User: How can a small binder grip a protein surface where charged side chains lie among rings and nonpolar groups, when burying a charge costs it its water? The target is a FLYWCH-type domain-containing protein from Aphidinae.

Target: MEIVKTNNGGNKICFNGHMYVIKHLGKNKITWCCMKASFLKCTGTMYTELQHDNPVEKNPHYHLPDKEEIKVTKCIQKMKDQVTSSRMINPVEIFTENVSQIETATKDRMPTEDPVKRMLRRQRSKNCPINSTMIEARR

Starting minibinder: SFIRKLIYLMAEYDDDILREIAKKLSKEEKKEIMEEINKIVANNEDISDETYKKFQRLLKILAKFMQ

Backbone model:
């Protein structure tokens, strides 16, 4: 069994096929809640130590693991990391390259190009809001 | 394991039977079953769509009686 961490902001963790976000940062432990808590009314919760060690599931999830959703989430996170690390590659190229590398089943679950492009431009602007020439080039 | 065998058997029951079972199970027993269902699906790359839907249905019924 392995904890899969997404390093964008340090706020997401994968454990036993479920995705979690931080609910509370305590003195000695982190309380994680299901990423779908609001959307599906899921009460799945987990605790870890501050270094993300020793995961302990507390409340069960009200929905099954969805492996394709996890693959999509990881793919989108990879795109976000790429758009943050390079200001020269436009969002269309990032989307096309990453989608070309995933399986058909995962492609069928991906958002379409336009929403992802907008998300990537927003991510880039947050990290470098003053470069208007880069914004125009993304078109 | 016994819980895993129980899950596969329960997945074949009608909703009315499952609701009666869910009412009789303790909260801890329901939690244990729900956790095991999630582990079965998480560890099985090749789970059939039919089994996935049966487990999803079973999970939803158990969750309803956790309240």
């Amino acid at each position: 069994m392995e904890i899969v961490k997404t390093n964008n902001g340090g706020n997401k963790i994968c454990f036993n096929g479920h995705m979690y976000v931080i609910k509370h940062l305590g003195k000695n432990k982190i309380t994680w809640c299901c990423m779908k808590a609001s959307f599906l009314k899921c009460t799945g919760t987990m605790y870890t130590e501050l270094q993300h060690d020793n995961p302990v599931e507390k409340n069960p999830h009200y929905h099954l693991p969805d492996k394709e959703e996890i693959k999509v989430t990881k793919c989108i996170q990879k795109m976000k990391d790429q758009v943050t690390s390079s200001r020269m590659i436009n969002p269309v190229e990032i989307f096309t390259e990453n989608v070309s590398q995933i399986e058909t089943a995962t492609k069928d679950r991906m958002p379409t190009e336009d929403p992802v492009k907008r998300m990537l431009r927003r991510q880039r602007s947050k990290n470098c809001p003053i470069n208007s020439t880069m914004i125009e080039a993304r078109r | 394991s016994f819980i895993r065998k129980l899950i596969y058997l329960m997945a074949e029951y009608d909703d009315d039977i499952l609701r009666e079972i869910a009412k009789k199970l303790s909260k801890e027993e329901k939690k244990e079953i729900m956790e095991e269902i999630n582990k079965i699906v998480a560890n099985n790359e090749d789970i059939s769509d039919e089994t996935y839907k049966k487990f999803q249905r079973l999970l939803k019924i158990l969750a309803k009686f956790m309240q």

Model: It has to cover nonpolar surface while leaving polar groups a partner or access to water. This 67-residue binder starts without a reliably predicted position on the target. All structures and effects on binding here come from computation, not experiment. Each design is made from, and compared with, the best so far, called the incumbent.

User: What does M34W do in the binder's third helix?

Model: It ranks worse. Neither the methionine nor the bulkier tryptophan version has a dependable pose, so contacts cannot explain why.

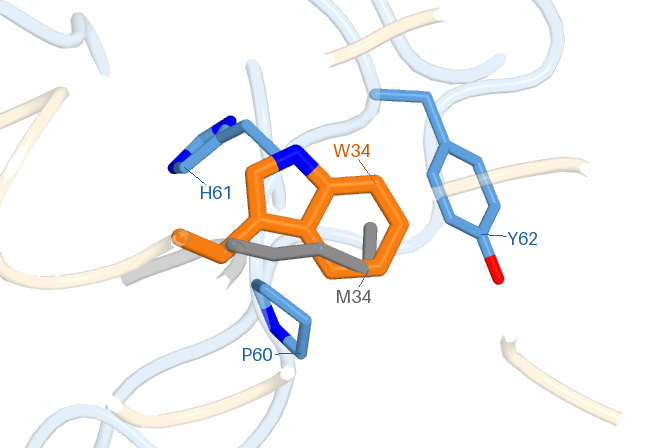
M34W, with the old side chain gray, the new one orange, and target P60, H61 and Y62 blue. In every panel, a dashed line is a polar contact in that particular model; the description keeps to bonds found in a majority of the models.

User: And L59I, in the fourth helix?

Model: The ranking is about the same. The swap moves a branch in the side chain, and the binder's placement remains uncertain.

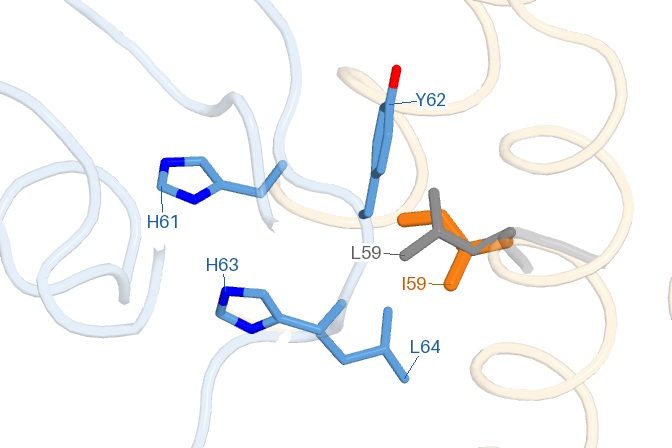
L59I beside target H61, Y62, H63 and L64.

User: What about E45Q, in the loop between those helices?

Model: It comes out roughly level. Replacing the acid with a neutral amide yields no trustworthy pose, and the starting design remains the incumbent.

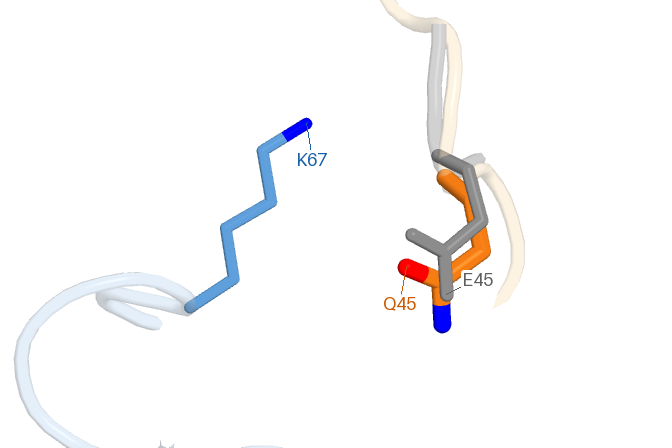
E45Q with target K67.

User: How does N38Y fare in the third helix?

Model: It comes out ahead in the prediction and becomes the incumbent. The asparagine version has no settled placement, whereas the tyrosine rests against target N16, H18, H61 and P65 and hydrogen-bonds to the H61 backbone. A broad ring with a polar tip plausibly anchors the binder by combining packing with a directional bond.

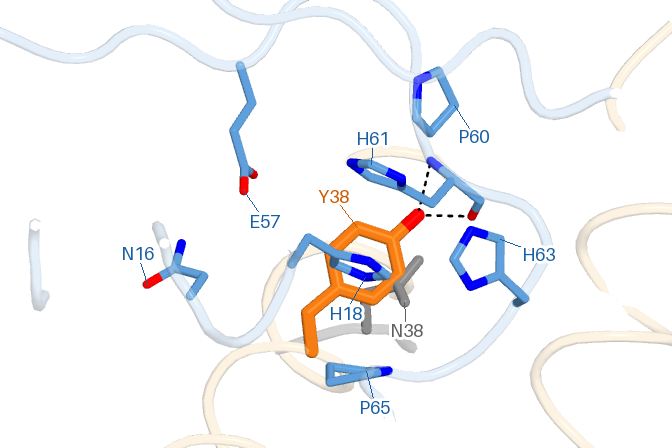
N38Y among target N16, H18, E57, P60, H61, H63 and P65.

User: What about E35D, a turn away?

Model: This is a poorer predicted binder. Binder E35 touches target E57 despite their shared negative charge, and with aspartate the pose becomes uncertain. The shorter acid may keep the repulsion while giving up packing.

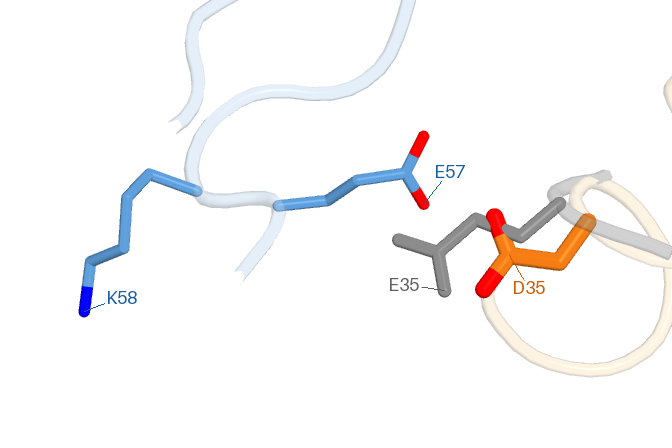
E35D near target E57 and K58.

User: What happens with L59F?

Model: It ranks far worse. Binder L59 lies against target Y62, H63 and L64, while phenylalanine leaves no reliable pose. A rigid ring is probably too bulky for this spot.

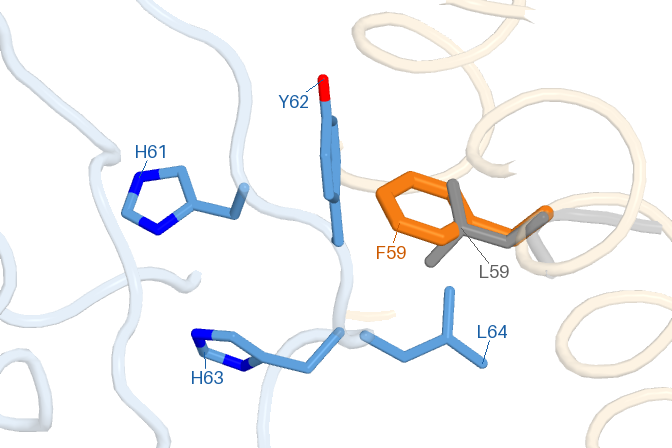
L59F laid onto the incumbent's pose, with target H61, Y62, H63 and L64.

User: And L59I, now that the binder carries Y38?

Model: Again it is essentially a tie, so leucine stays. Isoleucine meets the same target residues. Elsewhere, binder F55 gains contact with target L64 and binder M66 with target P60, while binder M34 loses target Y62. Either aliphatic shape seems to fit.

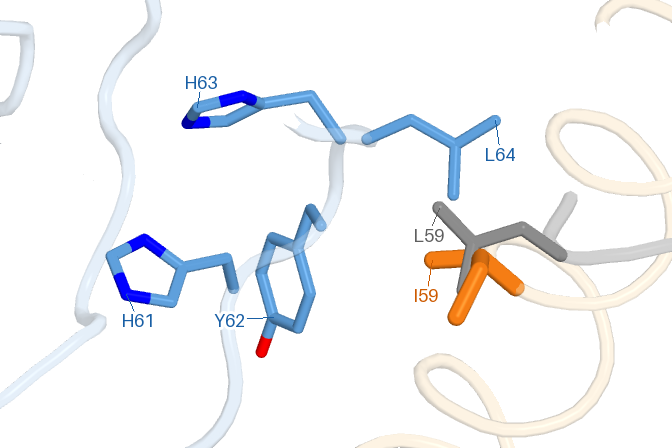
L59I with target H61, Y62, H63 and L64.

User: What does E45P do in the loop?

Model: It ranks better and is carried forward. The glutamate's salt bridge to target K74 gives way to proline packing against target I70 and K71, and binder M66 reaches target P60. Nonpolar contact and a stiffer loop may outweigh the ion pair. Glutamine offers no such ring, though its tie comes from a binder lacking Y38.

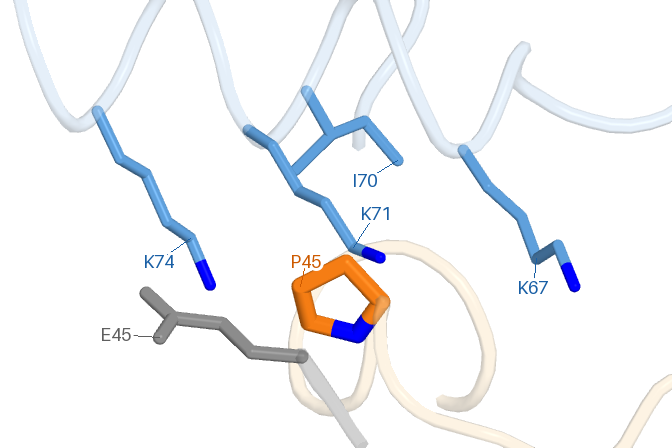
E45P beside target K67, I70, K71 and K74.

User: How about F55L, in the fourth helix?

Model: The design is a better predicted binder and takes over as incumbent. Both side chains only graze target L64, while binder M66 shifts from target P60 to Y62. These contacts do not clearly account for the gain.

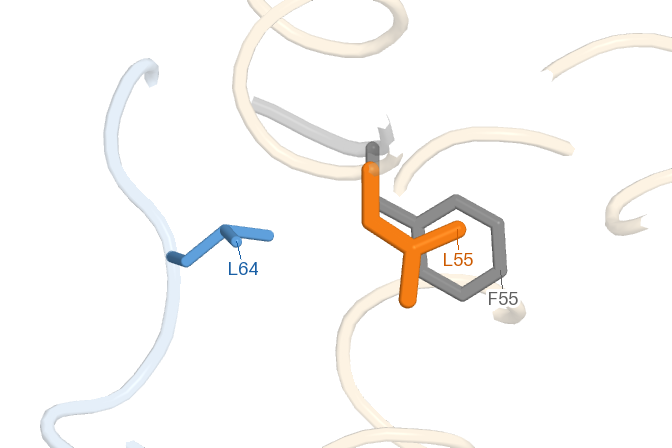
F55L with target L64.

User: What about K31D, in the third helix?

Model: It falls far behind in the prediction. Binder K31 hydrogen-bonds to the backbone of target E57 and leans on target K58; with aspartate, the binder cannot be placed reliably. Aspartate lacks lysine's reach and side-chain donor, and target E57 may repel it.

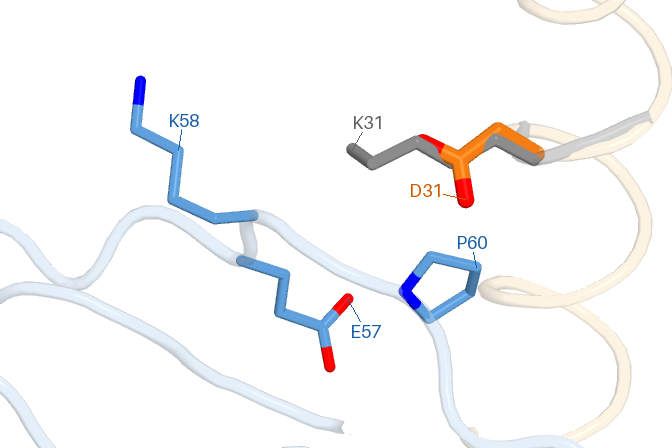
K31D laid onto the incumbent's pose, with target E57, K58 and P60.

User: And Y52Q, in the fourth helix?

Model: That design ranks far worse. Binder Y52 lies across target L64 and K67 and hydrogen-bonds to the backbone of target P65. Glutamine leaves the pose unresolved, suggesting that a flexible amide cannot stand in for the ring and its hydroxyl.

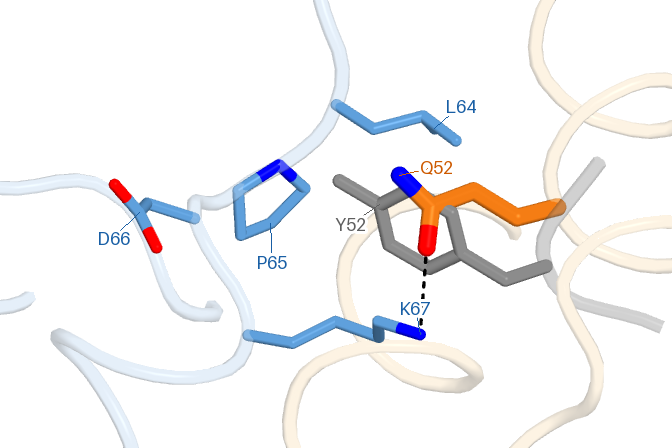
Y52Q near target L64, P65, D66 and K67.

User: What comes of A42W, in the third helix?

Model: It comes out ahead in the prediction and is kept. Alanine touches only target N16. Tryptophan spreads over target C14, N16, G17, I70, T73 and K74, and its backbone hydrogen-bonds to K74. Binder P45 loses a contact it has with target K74 in the incumbent, and binder M66 returns from target Y62 to P60. The indole apparently fills space that a methyl group leaves empty.

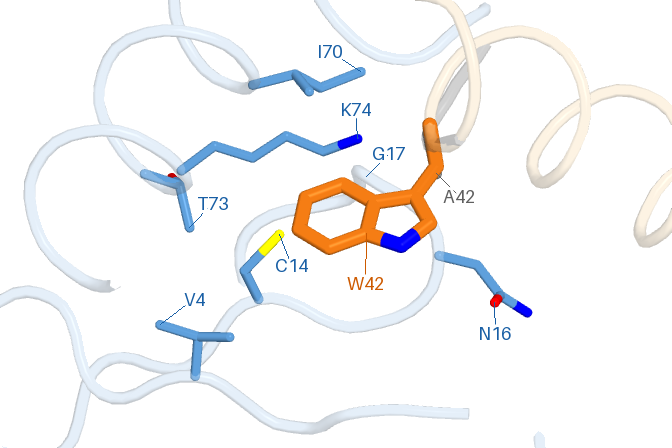
A42W among target V4, C14, N16, G17, I70, T73 and K74.

User: How does Y38W compare?

Model: It is a much poorer predicted binder. Tryptophan retains tyrosine's current contacts with target H18, E57, H61 and P65 and adds P60, but loses the hydrogen bond to the H61 backbone. Binder M66 also leaves target P60. Tyrosine's well-placed hydroxyl seems to matter more than extra ring surface.

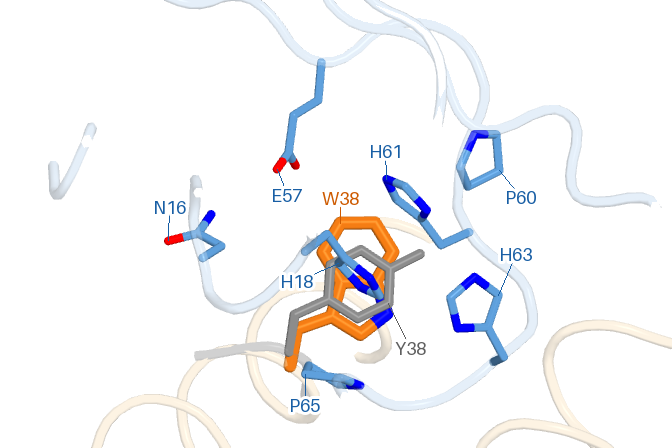
Y38W among target N16, H18, E57, P60, H61, H63 and P65.

User: What about M34H?

Model: The ranking is far worse. Binder M34 nestles against target P60 and Y62, and histidine gives no dependable pose. Together with the earlier tryptophan result, this suggests that those target rings suit a flexible, nonpolar chain better than another ring.

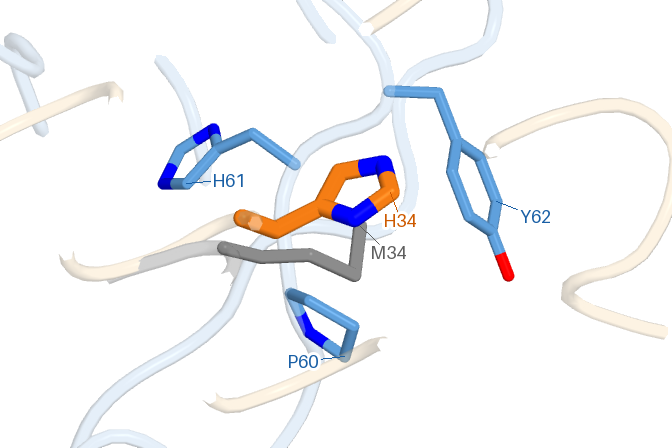
M34H beside target P60, H61 and Y62.

User: And Y52S?

Model: It comes out far behind in the prediction, with its placement uncertain. Serine keeps a hydroxyl but is probably too short to reach the backbone of target P65 or cover target L64 and K67 as tyrosine does. As with glutamine, polarity alone appears insufficient.

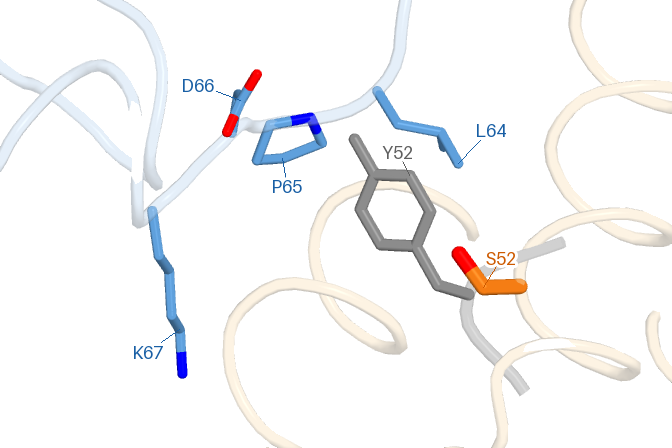
Y52S near target L64, P65, D66 and K67.

User: What does E35F do?

Model: It ranks better and becomes the incumbent. Phenylalanine keeps contact with target E57, removes the like-charge pairing and reaches target P60. Binder K60 gains a hydrogen bond to the backbone of target Y62, which binder M66 now also touches, while binder V41 loses target L64. Given aspartate's result, the position seems to favor reach without negative charge, although this swap does not separate the two.

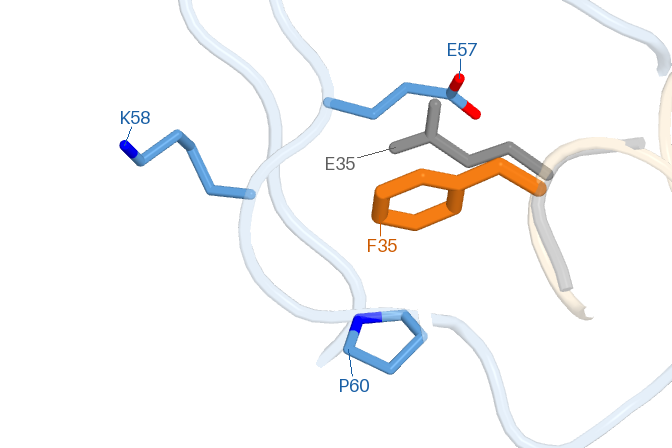
E35F with target E57, K58 and P60.

User: Which design is best overall?

Model: The one carrying E35F/N38Y/A42W/E45P/F55L. It ranks far better than the start, and its interface is predicted with confidence.

Final sequence: SFIRKLIYLMAEYDDDILREIAKKLSKEEKKEIMFEIYKIVWNNPDISDETYKKLQRLLKILAKFMQ

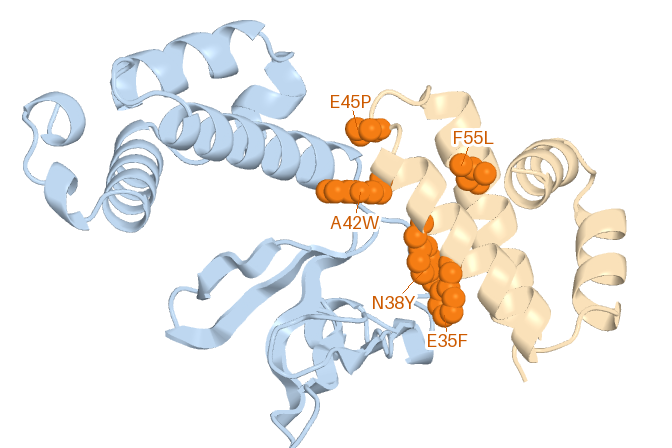
The whole final complex, with the target pale blue, the binder pale orange and the side chains changed by E35F/N38Y/A42W/E45P/F55L as orange spheres.

User: So what does this target want from a binder?

Model: The predictions favor nonpolar packing along the target's P60 to P65 loop, together with hydrogen bonds to its backbone. Binder tyrosines 38 and 52 supply both. Around them, the binder does best with flexible methionine at 34, leucine or isoleucine at 59, phenylalanine at 35 and lysine at 31, which in the final model bonds to the backbone of target K58. Leucine is preferred to phenylalanine at binder position 55, for unclear reasons.

Toward the target helix bearing I70, the predictions favor a large indole at binder position 42 and proline at 45. Binder D46 and D49 form modelled salt bridges with target K71 and K67 respectively, though no swap tests them.

In the binder, the predictions argue against acids at 31 or 35 near target E57, the rings tried at 34 and 59, and giving up either tyrosine, even for a larger ring at 38.